Mutating a minibinder against a Prasinovirus immunity protein 30 domain

The target was an immunity protein 30 domain-containing protein from an unclassified Prasinovirus, and the sequence used may cover just one domain of it.

Target sequence: MFNVLSNFSLTKIWAKMCHEKNYRDLLKLIEEGDYVELKSWGKEIVEYIDYEMRNETDNYLMYQIGSHKDHTKGRILFQIFKSVCDEMSPYHWSEIMALMGQSLMRASVEIQNIKLLEHAMCHVDEIYLERLLHEIDAPEVSKWYDENFIVT

The site was mostly helical. It combined a nonpolar patch (Y35, V36, I76, I80) with polar residues (T72, Q79, S83, H119), basic ones (K39, K73, R75, K115) and acidic ones (E87, plus D34 and D70 in loops).

Starting minibinder, 68 residues: MSLAEKLSKLSGEEADIAKAGIEKFLKNYAEGKEFDEESEKVIDKLLDIFDDNPELFKAFLDYIEEQQ

Folding the sequences together gives this model.
């Protein structure tokens, strides 16, 4: 079996293993809220975001950021990612958010982080938010949405 | 441009808010403490300013890194 693996196949397997390791390490830093260490991982952040831009994933890192139980920490982590991507990513932020913005929106609604939801609303159609509000019990978000977007 | 220089470019009212938020953030960060409810209000105002001033936020992150 080992004799039939090509150099290309081994290289692809190694690249996938490196990206999975980066995900676990980044997730740990996000959960801990270690702002300085996370900032020092700017290259890894950009590499992982660029990987997500080119590959299907089950769970975008943007979802994990938006799901942080501490709303203030979640906002700081989001801004670190945006700042790092703006500086180092070959993709414009609007391109990143076109793919990942729905994940941020869903996470923000689930944890009811309205300030992060406002960031997602800059990039995601409000029809998607309407669908989420039928699916997810988020009374603070629903009230905010009714007050700001529904004509009575 | 340094954090202090970027802060000086804000309006006087925004500069005062940002300085208060930065001082509160740095104190809690150095002590490893979570923000209490009143501190969170101050930090939320700081984060609103950072949302509108991304170069200021970058300068703030650079400042924190330099303090290591």

The binder faced this site with its second, third and fourth helices and nearby loops. Each variant was built on the best design so far, the current lead, and compared with it. All structures and outcomes here came from computational prediction, and none was measured in an assay.

1. D44N gave a better predicted binder. In the third helix, the aspartate had formed a salt bridge with the target's R75. Asparagine gave up the charge but hydrogen-bonded to both R75 and T72 of the target. An amide can donate as well as accept hydrogen bonds, which may have suited a spot between a hydroxyl and an arginine, especially as binder D48 and D51 already supplied negative charge to R75. This variant became the current lead.

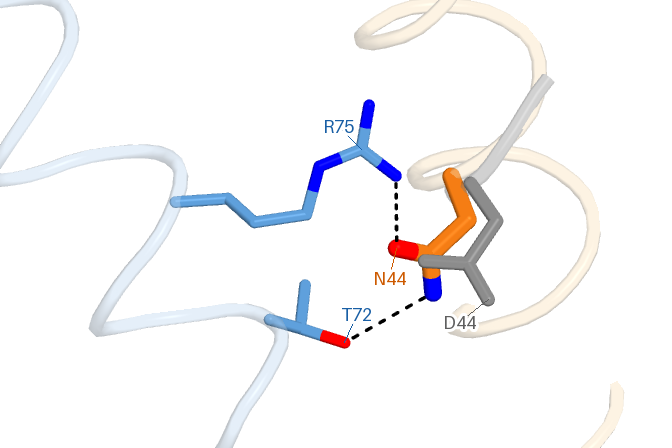
D44N beside target T72 and R75, with the old side chain gray, the new one orange and target residues blue, as in all the close-ups. The close-ups each come from a single predicted structure, whose polar contacts are dashed; a bond that most other predictions lack is treated as absent in the text.

2. F25L/F57K was expected to hurt badly. Binder F25, in the second helix, had rested against the target's Y35 and I76, while F57, in the fourth, had covered Q79, I80 and S83. The variant was modelled in a different pose, with L25 against target I13 and K57 only grazing W14. Removing both rings, and putting a charge where one had met nonpolar surface, probably left too little to hold the original arrangement, though the blame could not be divided. Neither mutation was kept.

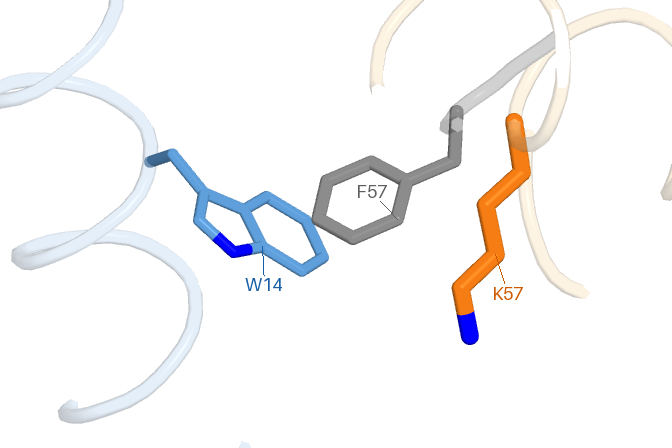
F57K and target W14, with the old binder laid onto the variant's pose.

3. I43M made a poorer predicted binder. This third-helix isoleucine had only brushed the target's T72, and methionine made similarly faint contact with T72 and I76. Those contacts did not explain the decline, although a more flexible side chain might have filled the space less snugly. I43 stayed.

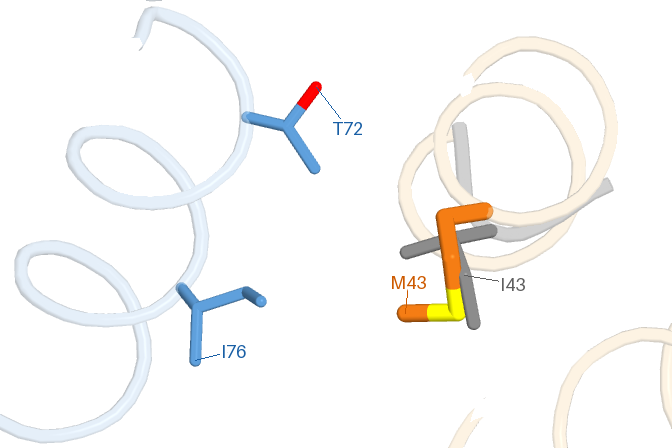
I43M near target T72 and I76.

4. F50T was expected to help. The large ring in the third helix had made little contact with the target's Q79, whereas threonine hydrogen-bonded to it. Elsewhere, binder Y29 settled against target Y35 and binder N44 against T72, while binder F57 lost its contact with S83. A small hydroxyl side chain seemed a better partner for the glutamine amide than a mostly idle ring. F50T joined D44N in the current lead.

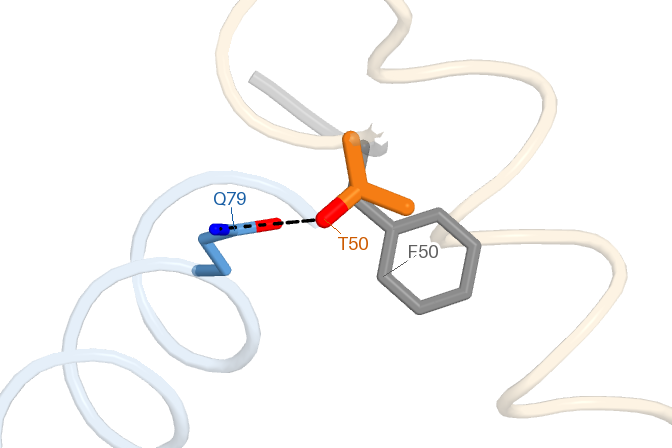
F50T next to target Q79.

5. With D48Q, the design became a much poorer predicted binder. The third-helix aspartate had formed salt bridges with the target's R75 and K115, and without it the binder could not be placed reliably. Glutamine is longer and neutral, so it probably could not satisfy that cluster of positive charge. Trading an acid for an amide had paid off at binder position 44, but the lesson did not transfer one helical turn along. D48 was retained.

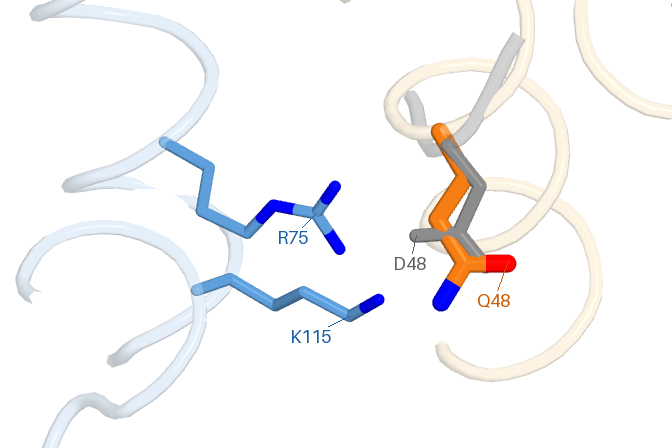
D48Q with target R75 and K115, the variant laid onto the earlier design's pose.

6. F25W/F57T was expected to hurt a great deal. Tryptophan kept the phenylalanine's contacts with target Y35 and I76 and added a hydrogen bond to Y35. Threonine at binder position 57 still met target Q79 but no longer reached I80. Binder I43 gained contact with T72, but the hydrogen bonds from the binder's L47 backbone to R75 and from its T50 to Q79 disappeared. Uncovering I80 was a plausible cost, and the bulkier tryptophan may also have shifted the fit. The pair was discarded.

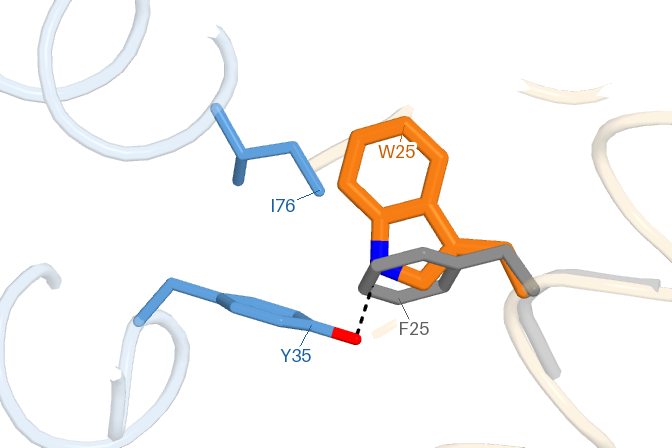
F25W against target Y35 and I76.

7. D51K produced a far poorer predicted binder. From the third helix, D51 had made a salt bridge with the target's R75, hydrogen-bonded to Q79 and H119, and lain against H119. The lysine variant had no dependable docked structure. Reversing the charge presumably removed the acceptor for this polar network and set a cation beside the arginine. The current lead kept D51.

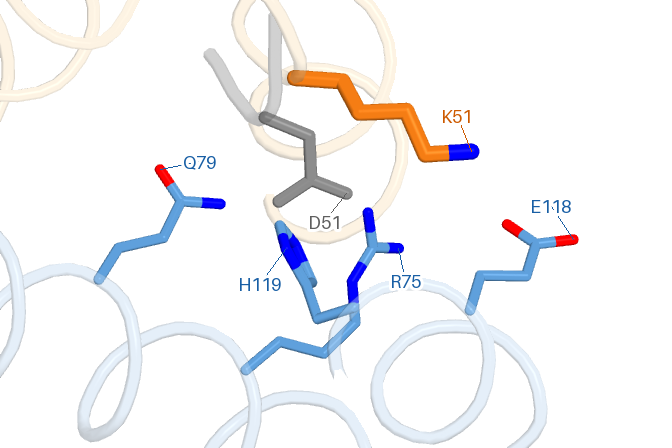
D51K among target R75, Q79, E118 and H119, the variant laid onto the earlier design's pose.

8. L47Q was also expected to hurt severely. This leucine, in the middle of the third helix, had nestled against the target's R75 and I76, with its backbone hydrogen-bonded to R75. With glutamine, the prediction no longer settled on a binding mode. Since glutamine has the same backbone, the likely problem was a polar amide in a space lined by isoleucine and the hydrocarbon stem of arginine. The mutation was dropped.

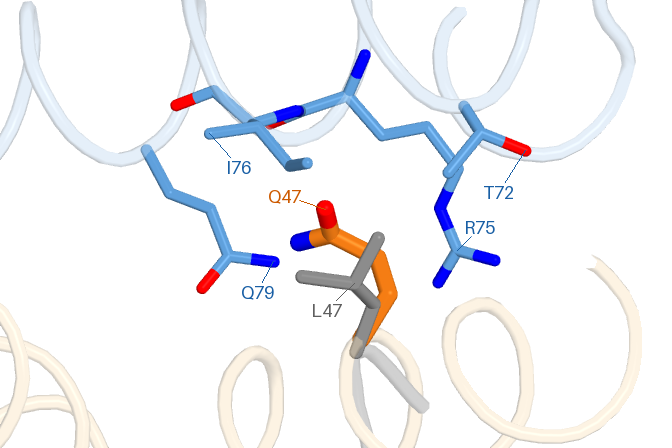
L47Q near target T72, R75, I76 and Q79, the variant laid onto the earlier design's pose.

9. L61M/E65A, both in the fourth helix, yielded a better predicted binder. Methionine preserved the leucine's contacts with target K39 and I80 and also reached Y35. Alanine gave up the glutamate's packing and salt bridge with K39 and only skimmed V36. Wider nonpolar coverage may have outweighed the lost ion pair, particularly as binder D62 still paired with K39. Neither mutation was tested alone, so the credit belonged to the combination, and both entered the current lead.

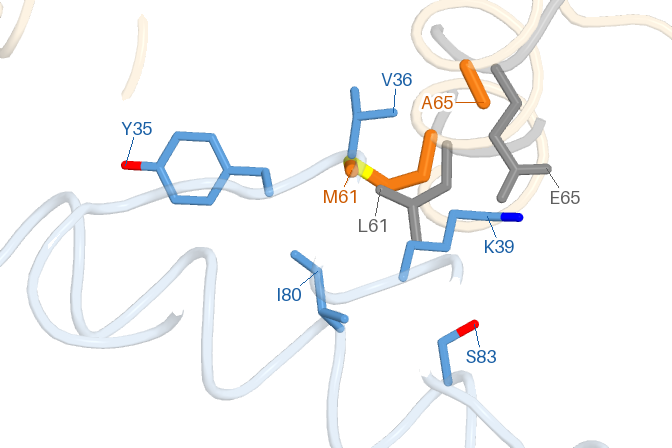
L61M/E65A with target Y35, V36, K39, I80 and S83.

10. F57L was expected to hurt. Phenylalanine had spanned the target's Q79 and I80, but leucine touched only Q79. Binder I64 gained contact with target V36, which evidently did not compensate. Because this mutation stood alone and stayed nonpolar, it suggested that the position needed the reach or flat face of the ring as well as hydrophobicity. That also fitted the earlier lysine and threonine variants. F57 remained.

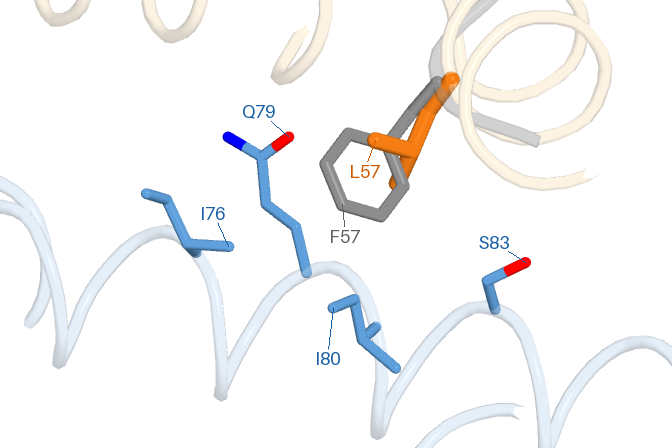
F57L beside target I76, Q79, I80 and S83.

11. N28A/I64V came out as a better predicted binder. Binder position 28, in the second helix, had no persistent contact with the target as either residue. In the fourth helix, I64 had been only marginally in touch with target V36, and the smaller valine sat properly against it. A closer fit there could have helped, as could alanine's strong preference for helices, but the two effects were not separated. Both mutations were carried into the current lead.

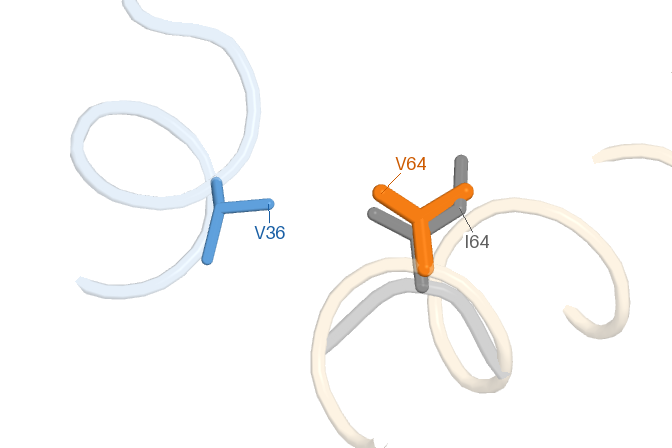
I64V next to target V36.

12. L47R left a much poorer predicted binder. In place of the leucine's snug contact with target R75 and I76, there was no trustworthy model of the complex. Arginine brought bulk and positive charge to a nonpolar spot next to R75, in a region that also held the target's K73 and K115. Repulsion may have added to the polarity problem suggested by glutamine. L47 was left in place.

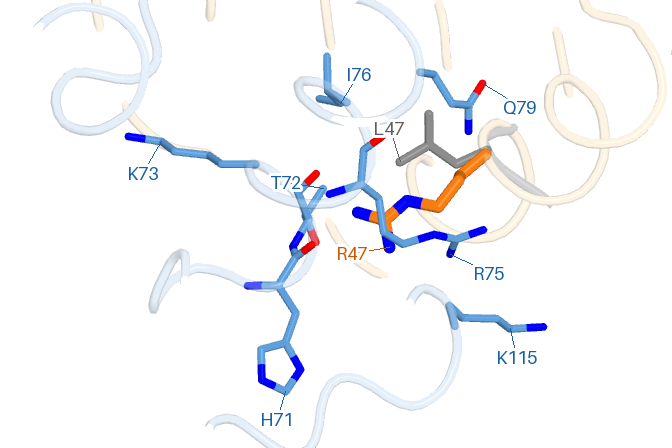
L47R among target H71, T72, K73, R75, I76, Q79 and K115, the variant laid onto the earlier design's pose.

13. F35L/D48Y was expected to do major harm. Binder F35, in the loop before the third helix, had lain against the target's T72 and I76, and binder D48 had paired with R75 and K115. The variant could not be docked with any certainty. Given the result for D48Q, losing the acid could have been enough, so this said little about leucine at position 35. Both were rejected.

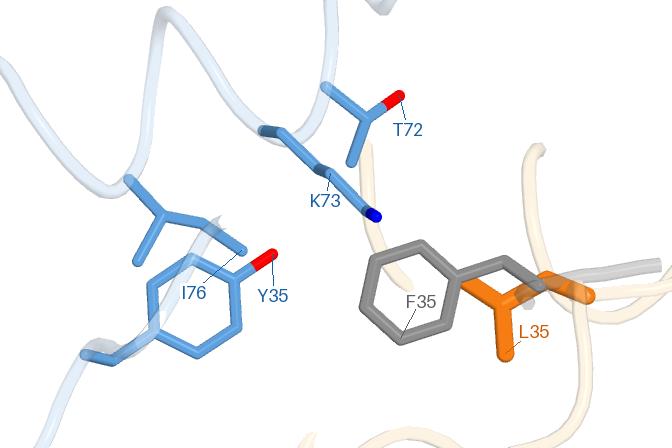
F35L near target Y35, T72, K73 and I76, the variant laid onto the earlier design's pose.

14. E34Y/L47N was a far poorer predicted binder too. The binder's loop residue E34 had formed a salt bridge with target K73 while sitting near the like-charged D70, and L47 had been seated against R75 and I76. Again no reliable placement emerged. Asparagine, like glutamine and arginine, put a polar group where the leucine had been, which could account for the result. The tyrosine's share was unknown, and the current lead was unchanged.

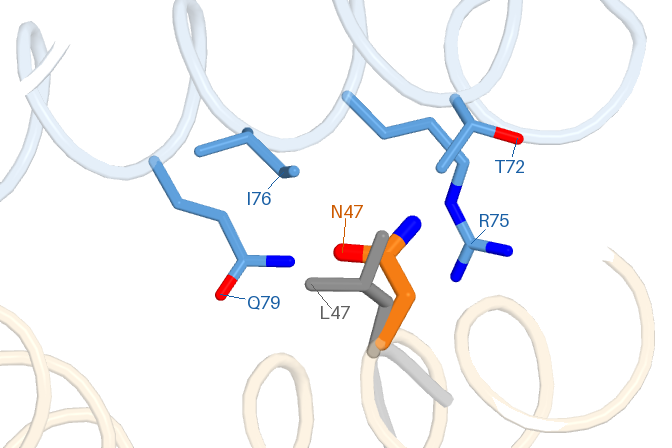
L47N with target T72, R75, I76 and Q79, the variant laid onto the earlier design's pose.

15. F25L/T50I was expected to hurt. Leucine lost the ring's packing with target Y35 and I76, leaving a backbone hydrogen bond to Y35. Isoleucine touched target Q79 but, lacking a hydroxyl, could not hydrogen-bond to it as threonine had. Binder F57 regained S83, while binder D62 lost its salt bridge with K39 and binder Q68 came away from V36. Either mutation could have been responsible, and neither was adopted.

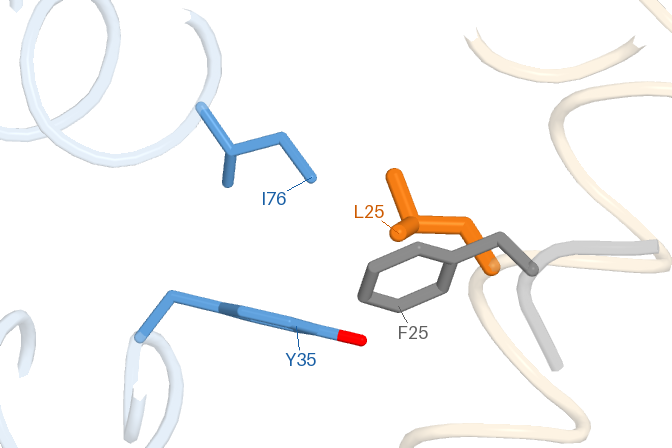
F25L beside target Y35 and I76.

16. F35H/N44T resulted in a much poorer predicted binder. Histidine did not maintain the phenylalanine's contact with target T72 and I76. Threonine only grazed T72 and R75, where asparagine had made hydrogen bonds. Also lost were binder E34's salt bridge with K73, binder E40's packing against T72 and the binder's L47 backbone hydrogen bond to R75. A more polar ring and a shorter side chain together appeared to loosen this end of the interface. F35 and N44 stayed.

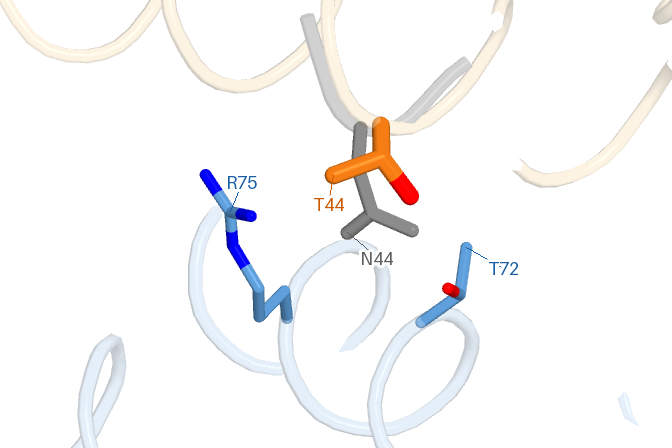
N44T near target T72 and R75.

17. E34M was expected to hurt. Methionine in the binder's loop made no lasting contact with the target, so both the salt bridge with K73 and the unfavorable approach to D70 were gone. The attraction to the lysine had apparently been worth more than the repulsion from the aspartate cost. E34 was kept.

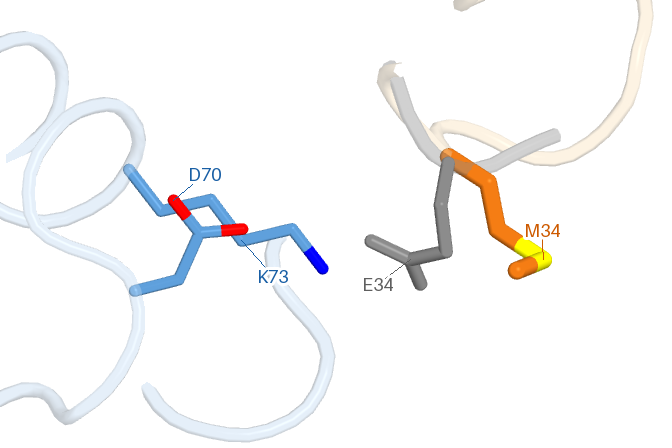
E34M with target D70 and K73.

The best design overall was variant 11, carrying N28A/D44N/F50T/L61M/I64V/E65A. It was a far better predicted binder than the starting design, and its interface was modelled with confidence.

Final sequence: MSLAEKLSKLSGEEADIAKAGIEKFLKAYAEGKEFDEESEKVINKLLDITDDNPELFKAFMDYVAEQQ

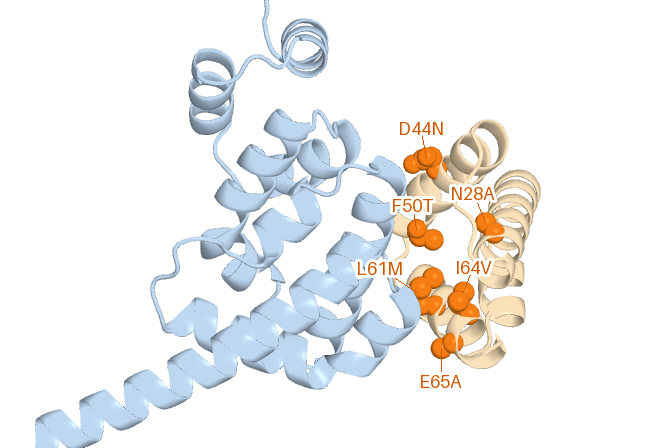
The whole final complex, with the target pale blue, the binder pale orange and side chains that differ from the start as orange spheres.

For this target, the predictions favored a third helix matched closely to the surface around R75. That meant acids at binder positions 48 and 51 facing the target's R75, K115 and H119, and leucine at 47 against R75 and I76. On either side, neutral hydrogen bonders were preferred: asparagine at binder 44 for target T72 and R75, and threonine at binder 50 for target Q79. Glutamate at binder 34, paired with target K73, and isoleucine at binder 43 each did better than methionine.

Over the nonpolar patch, the predictions favored phenylalanine at binder 57, reaching target I80. Phenylalanines at binder 25 and 35 also seemed worth keeping against target I76, though they were only ever changed in double mutants. Binder M61 and V64 covered target I80 and V36, and each arrived with an alanine mutation that may share the credit. The changes to avoid were polar or charged side chains at binder 47, loss of the negative charge at 48, charge reversal at 51, and a smaller side chain at 57.